Fitting a nanobody to a DUF971 domain

A proline wedged between two cysteines marks the site on our target, a DUF971 domain-containing protein from the Bacteroidota/Chlorobiota group. The binder is a nanobody with three variable loops, CDR1 to CDR3. Every structure here is computed, and every effect on binding is a model's judgment of the interface, not a measurement.

Target: MRPTSIKKTDADTLTVTWDDGAVTPLAIRLLRDECPCAECKGEQILLHQVLPVVQPKRPGHYDIQSLAPVGSYALQIAWGDGHATGLYSWEYLRALASTERSTPAGTP

Starting binder: QVQLVESGGGLVRTGGSLRLSCAASGSSVNIFLAKWYRQAPGLQREWIATIYKSGSTRYASSVEGRFTGSRENEETVYLYLNNLEPEDTAVYYCEVFLYSDMRSYWGQGTQVTVSS

A model of the two together, with the target as the first chain:
């Protein structure tokens, strides 16, 4: 399944339209909080079993500066705070979407 | 090799409760993100809950207020099913993404049956 459109549809939402016609709204804050890059994964692993350690957010932390596809399999998001190392696979973008849509039968 | 096992299903009466468990085993099995789904006979698999790496949770409206997802540790997540109704009868599956490879893994499912 591949995207046919990726658009910021309001101040808080990035919307992906897929080649089967499905529409996936994704909260921009969620995309930042769940960034899959090694740096973000490492920080979350260290905090996984304890109360969150509060760190100040840099200006632009939740602002999308640009979007670019990477190969045929992922989206790169450049954030306003300079963070751009997260690659969101199409599978991961669908997994992040907590929508009421059913997934197709036969998944793995 | 990673293995994912759901457990905790069973037969309960209307209004009953169950705790489902999704446990990963193998090398490097730290769960990054987990989702719960269910599939009733003859229906498509339905998303019901997501447990994010941050600890935040989201739920389908059909289960909101009755089901609670939680993360116990790096290898195990739970889904607490409360106030169960016959319409909740299904095979329940978890899908996880692991820190090591960001690939999706599925369990074989655990049956939940709610009698009236």
């Amino acid at each position: 399944m591949r995207p046919t459109s990726i658009k910021k549809t309001d101040a808080d939402t990035l919307t992906v339209t897929w080649d089967d016609g499905a529409v996936t709204p994704l909260a921009i804050r969620l995309l930042r909080d769940e960034c899959p890059c090694a740096e973000c994964k490492g920080e979350q692993i260290l905090l996984h079993q304890v109360l969150p350690v509060v760190q100040p957010k840099r200006p632009g932390h939740y602002d999308i500066q640009s979007l670019a596809p990477v190969g045929s399999y992922a989206l790169q998001i450049a954030w306003g705070d300079g963070h751009a190392t997260g690659l969101y696979s199409w599978e991961y973008l669908r997994a992040l979407a907590s929508t009421e849509r059913s997934t197709p039968a036969g998944t793995p | 090799q990673v293995q994912l096992v759901e457990s905790g299903g069973g037969l309960v009466r209307t209004g009953g409760s169950l705790r489902l468990s999704c446990a990963a085993s193998g090398s490097s099995v730290n769960i990054f993100l987990a989702k719960w789904y269910r599939q009733a006979p003859g229906l498509q698999r339905e998303w019901i809950a997501t447990i994010y790496k941050s600890g935040s949770t989201r739920y389908a409206s059909s289960v909101e207020g009755r089901f609670t997802g939680s993360r116990e540790n790096e290898e195990t997540v739970y889904l607490y099913l409360n106030n169960l109704e016959p319409e909740d009868t299904a095979v329940y599956y978890c899908e996880v993404f692991l820190y090591s490879d960001m690939r999706s893994y599925w369990g074989q499912g655990t049956q939940v049956t709610v009698s009236s």

Numbering is sequential along each chain, without an antibody scheme. Swaps are always in the binder, and each round starts from the incumbent, the best design so far.

Round 1 makes S54E in CDR2 and Y99L in CDR3. The starting binder cannot be placed reliably, so its residues have no known partners. Per the model, the pair probably lowers affinity. The variant cannot be placed either.

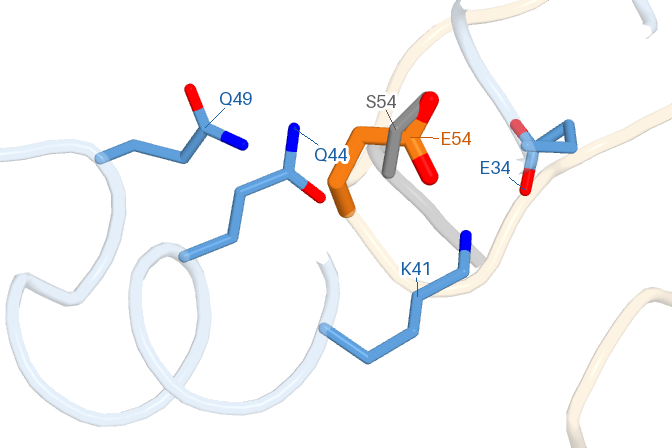
S54E near target Glu34, Lys41 and Gln44, with the old binder overlaid on the new pose; old side chains are gray, new ones orange and target residues blue. Each close-up shows one of several predicted models, with close polar atoms joined by dashes; the discussion ignores those that don't recur across predictions.

Round 2 tries S54F and R58K, both in CDR2. Binding is predicted to go down, and the pose stays uncertain.

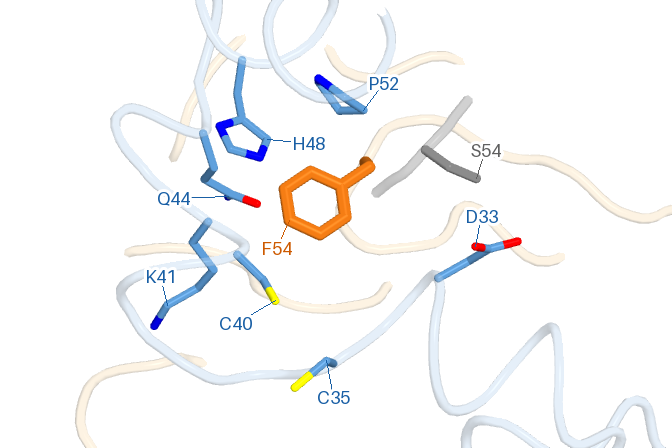
S54F with target Asp33, Cys35, Lys41 and Gln44.

Round 3 combines L33E in CDR1, T50Q in CDR2 and Y99S. This variant is predicted to bind less avidly than the incumbent, with no dependable contacts to say why.

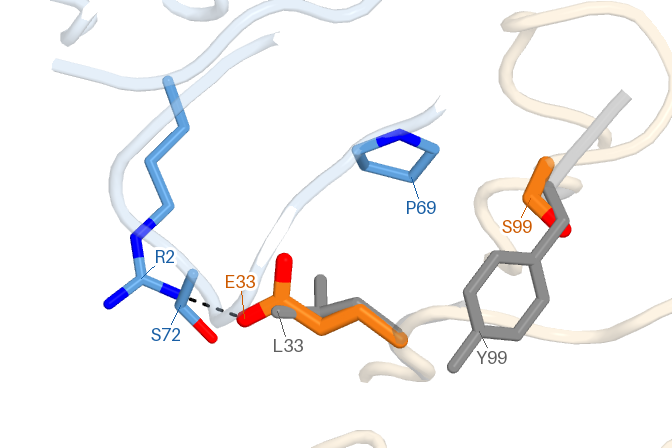
Y99S and L33E with target Arg2, Pro69 and Ser72, the old binder overlaid on the new pose.

Round 4 changes an aromatic in each loop: F32W, Y52H and Y99D. The trio likely loses on computed binding, and its placement remains unresolved.

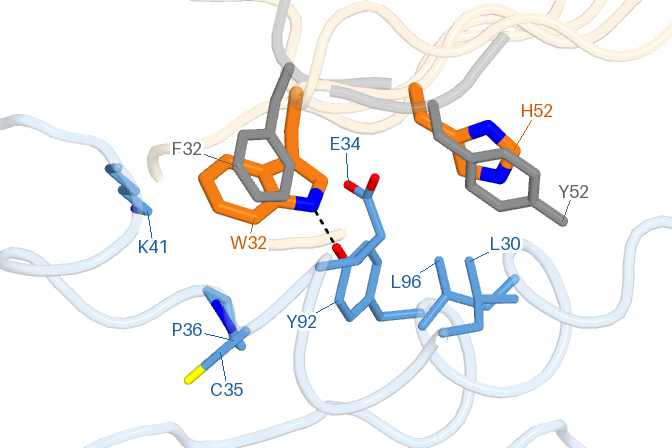
F32W and Y52H with target Glu34, Pro36, Tyr92 and Leu96.

Round 5 removes those three rings with F32E, Y52L and Y99T. The binder is modelled as less sticky, again without a trustworthy pose.

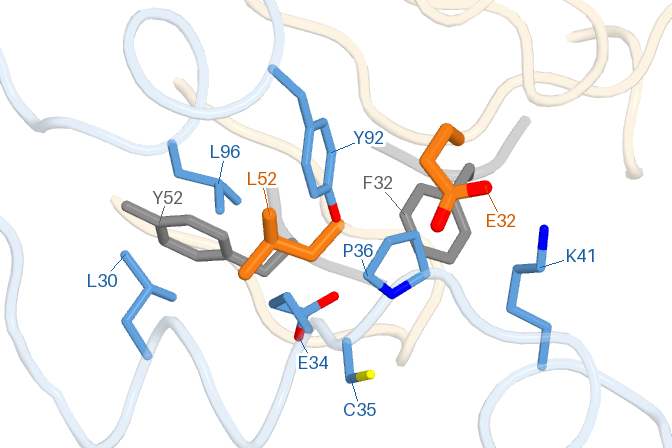
Y52L and F32E with target Leu30, Glu34, Pro36 and Tyr92.

Round 6 trims two large side chains with R58S and Y99S. Per the model, affinity probably changes little. The pose is still unsettled, and the starting design remains the incumbent.

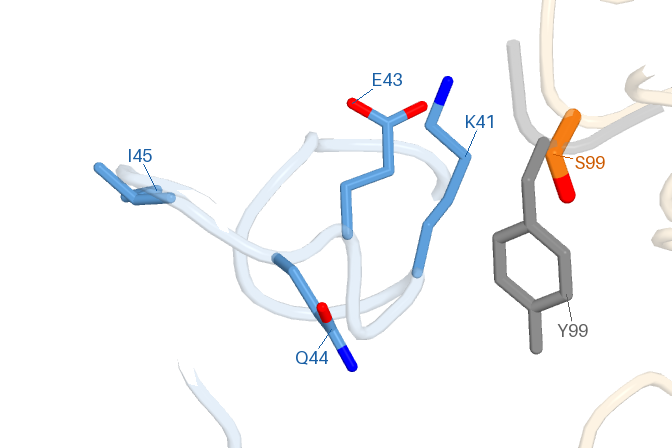
Y99S with target Lys41, Glu43, Gln44 and Ile45.

Round 7 applies Y52R, S54Y and Y99L. Binding is expected to fall, and no reliable interface emerges to explain it.

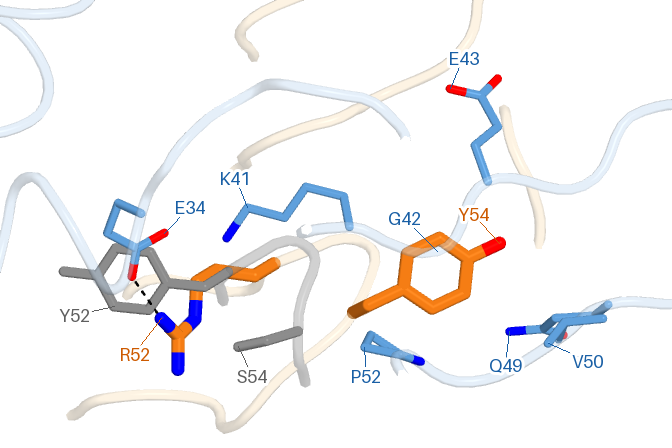
Y52R and S54Y with target Glu34, Lys41 and Glu43.

Round 8 pairs T50N with Y99R, at positions still without known partners. The variant is predicted to bind more avidly and becomes the incumbent. A credible pose appears: binder Asn50 brushes target Ala95 through Ser98, and binder Arg99 rests on target Ala38. Arginine's long stem may supply useful nonpolar contact, though neither swap can take the credit alone.

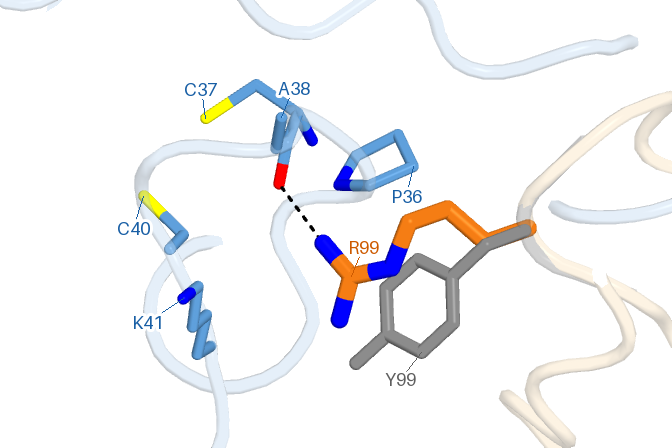
Y99R with target Pro36, Cys37 and Ala38, the old binder overlaid on the new pose.

Round 9 makes F32L in CDR1, with N50Q and S56R in CDR2. Binder Phe32 lies against target Pro36 and Tyr92, Asn50 has the light contacts just described, and Ser56 grazes target Glu34. The trio likely wins on predicted binding and is carried forward. Leu32 keeps both partners, Gln50 still touches only lightly, and Arg56 meets target Leu30 and forms a salt bridge with target Asp33. Binder Lys53 gains a hydrogen bond to the target's Cys35 backbone, while binder Leu33 and Trp47 lose some contacts. A positive charge beside this acidic helix is a plausible contributor.

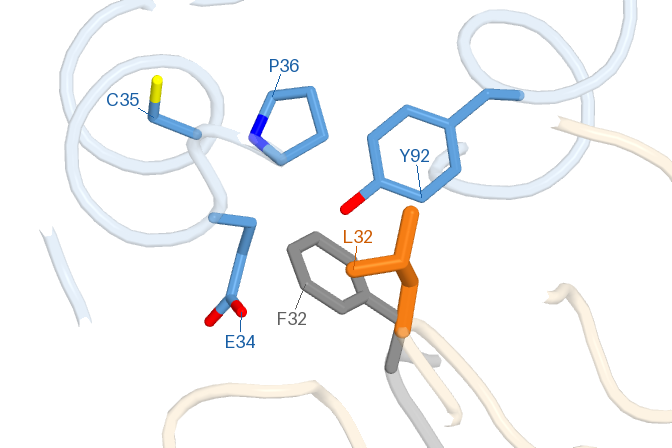
F32L with target Glu34, Cys35, Pro36 and Tyr92.

Round 10 tests Y52E and, in CDR3, F97W. Binder Tyr52 covers target Leu30, Glu34 and Leu96 and hydrogen-bonds to the Leu96 backbone, while binder Phe97 leans on target Glu91 and Tyr92. The swaps render the binder less sticky in the model. Glu52 loses both leucines and sits near target Glu34, and Trp97 trades target Glu91 for Ala95. Lost nonpolar contact and repulsion between like charges are the likely costs.

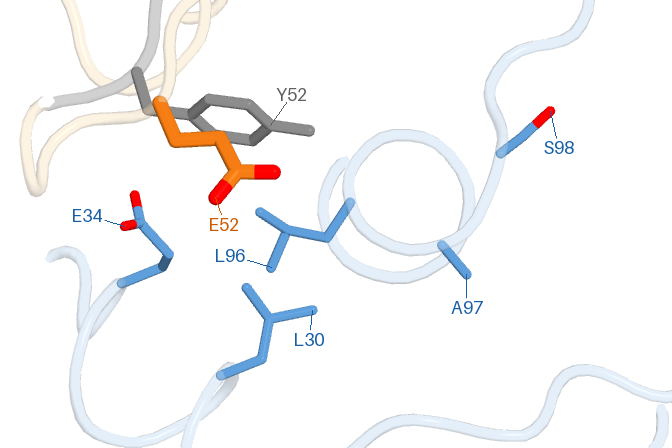
Y52E with target Leu30, Glu34 and Leu96.

Round 11 brings L33T and, in CDR2, K53R. Binder Leu33 touches target Ala95. Binder Lys53 lies along target Lys41, hydrogen-bonds to the backbone of target Cys35 and Cys37, and bonds through its own backbone to target Glu34. Per the model, the pair probably boosts affinity, giving a new incumbent. Thr33 retains Ala95, and Arg53 keeps lysine's contacts while adding target Pro36, which binder Met102 gives up. Binder Lys35 and Gln50 gain hydrogen bonds to the target backbone at Ala97 and Ala95 respectively, and binder Trp47 regains target Ser98. Perhaps arginine's broad tip fits the cysteine loop better, or the smaller threonine lets its neighbours settle closer.

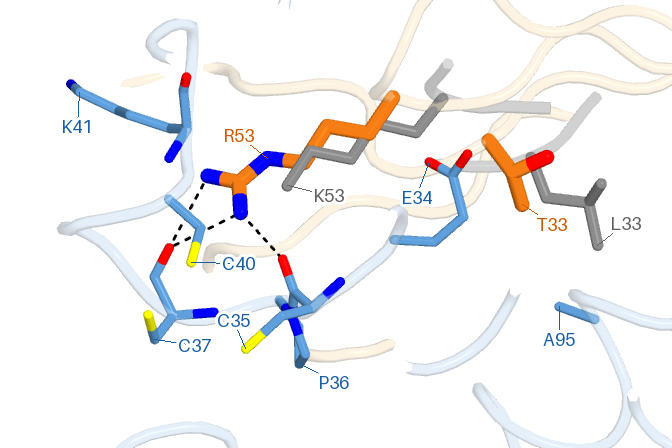
K53R and L33T with target Glu34, Cys35, Pro36, Cys37 and Ala95.

Round 12 tries S54F with R99L. Binder Ser54 hydrogen-bonds to target Glu34 through both backbone and side chain, and binder Arg99 rests on target Ala38. Predicted binding drops sharply. The binder adopts a different pose, with Phe54 against target Glu34, Cys35, Pro36 and Lys41 but holding only the backbone bond. Leu99 leaves Ala38 and skims target Tyr92 and Ala95. Added nonpolar bulk apparently cannot replace what serine and arginine provide.

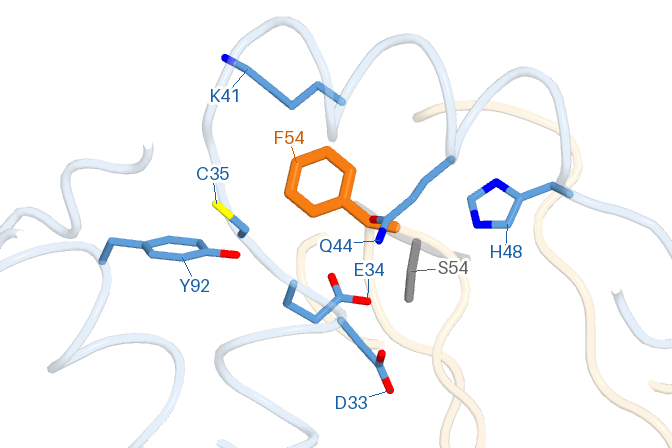
S54F with target Glu34, Cys35 and Lys41.

Round 13 makes Y52H and R56Y. Binder Tyr52 has its earlier partners and now also hydrogen-bonds to target Ser98. Binder Arg56 lies on target Leu30, its salt bridge no longer evident. The variant is predicted to bind far less avidly, and it cannot be placed reliably. Histidine may be too short to span tyrosine's partners, and the lost charge at 56 may matter too.

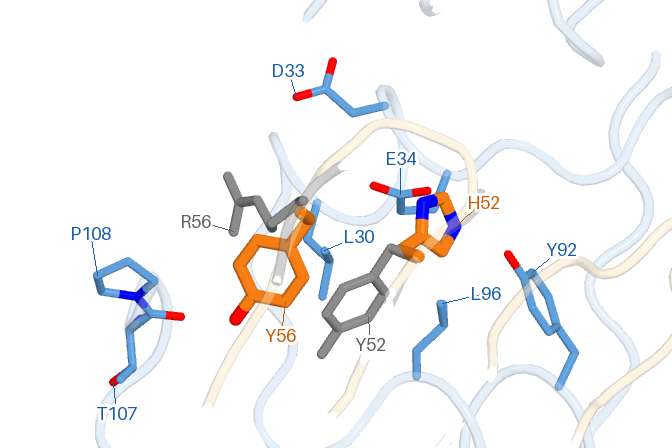
Y52H and R56Y with target Leu30, Asp33, Glu34 and Leu96, the variant overlaid on the earlier pose.

Round 14 combines S54G, R58Y and F97S. Binder Ser54 holds target Glu34, Arg58 hydrogen-bonds to the backbone of target Thr107 and Pro108, and Phe97 covers target Glu91, Tyr92 and Ala95. The trio likely loses heavily on computed binding. No dependable pose survives, plausibly because three separate footholds change at once.

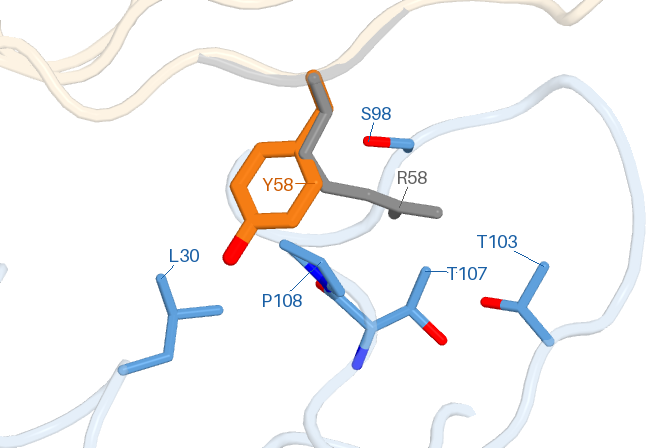
R58Y with target Thr107 and Pro108, the variant overlaid on the earlier pose.

Round 15 applies K35S in CDR1, R53M and S54H. Binder Lys35 hydrogen-bonds to the backbone of target Ala95 and Ala97, Arg53 to that of target Cys35 and Cys37, and Ser54 to target Glu34. The binder is modelled as much less sticky. The pose shifts, Ser35 only grazes target Ser98, and Met53 has no side-chain donor for the cysteine loop. His54 bonds to target Asp33, Glu34 and Gln44, but binder Gln50 and Tyr52 lose their bonds to target Ser98. The new contacts seem a poor trade for two long donors reaching the target's backbone.

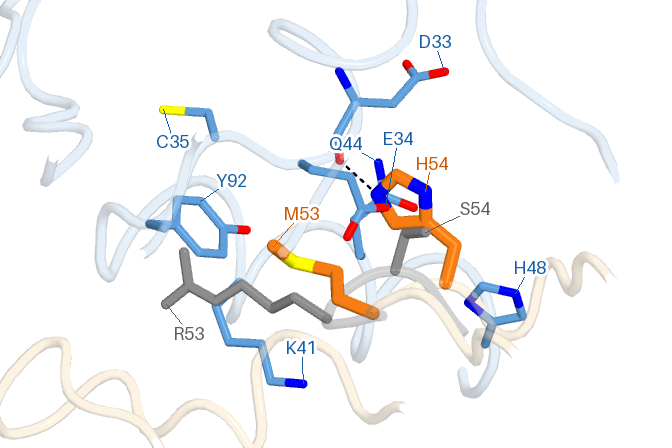
R53M and S54H with target Asp33, Glu34, Lys41 and Gln44.

Round 16 makes Q50T, R53K and R56S, each a return to the starting residue. Binder Gln50 hydrogen-bonds to target Ser98 and the Ala95 backbone, Arg53 grips the cysteine loop, and Arg56 touches target Leu30. Per the model, affinity probably falls steeply. Thr50 has no steady partner, Ser56 only brushes target Glu34, and binder Thr33 loses target Ala95. Lys53 keeps the loop bonds and adds one to target Cys40, but misses Pro36. Lost reach at 50 and 56 may therefore be much of the cost.

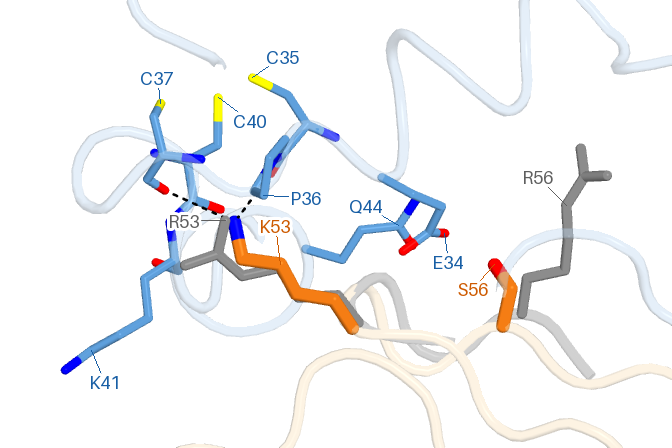
R53K and R56S with target Glu34, Cys35, Pro36, Cys37 and Cys40.

Round 17 tests L32R, T33V and Y52F. Binder Leu32 sits on target Pro36 and Tyr92, Thr33 touches target Ala95, and the Tyr52 hydroxyl serves target Leu96 and Ser98. Binding is expected to go far down. Arg32 keeps its partners and adds hydrogen bonds to target Tyr92 and the Cys35 backbone, while Val33 retains Ala95. Phe52 keeps the ring contacts but loses both hydrogen bonds. The pose shifts, and binder Arg53 loses target Glu34, Cys35 and Pro36. The missing hydroxyl may be responsible, or Arg32 may displace Arg53 from the loop.

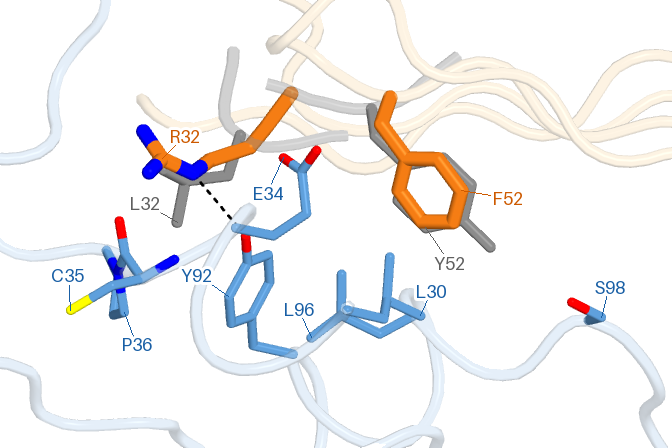
Y52F and L32R with target Cys35, Pro36, Tyr92, Leu96 and Ser98.

The best design is that of round 11, carrying F32L, L33T, T50Q, K53R, S56R and Y99R. Its modelled interface is confident, and it is predicted to bind far better than the start.

Final binder: QVQLVESGGGLVRTGGSLRLSCAASGSSVNILTAKWYRQAPGLQREWIAQIYRSGRTRYASSVEGRFTGSRENEETVYLYLNNLEPEDTAVYYCEVFLRSDMRSYWGQGTQVTVSS

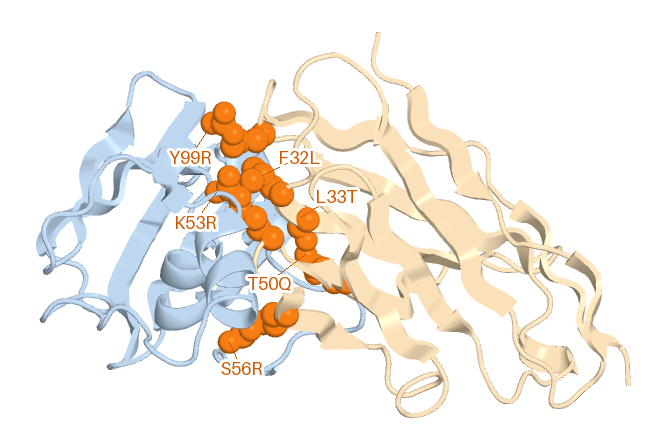
The final complex, with the target pale blue, the binder pale orange and side chains that differ from the start as orange spheres.

Since swaps always came in groups, the preferences at single positions are inferences. The predictions favor long hydrogen-bond donors facing the target's exposed backbone: binder Arg53 at the cysteine loop, Lys35 and Gln50 around target Ala95, and Arg58 at the target's tail. They favor tyrosine at binder position 52, with both ring and hydroxyl, and a small serine at 54 to hold target Glu34. Binder Leu32, Phe97 and Met102 supply nonpolar cover for target Tyr92, with compact Thr33 beside target Ala95. Arginines at binder positions 56 and 99 reach target Leu30 and Ala38. In the framework, Trp47 lies along target Ser98 to Glu100, and Glu74 pairs with target Lys41.

The predictions discourage an acid facing target Glu34, bulk at binder position 54, and shortening the side chains that reach the target's backbone. They favor preserving this network over adding contacts that move the pose.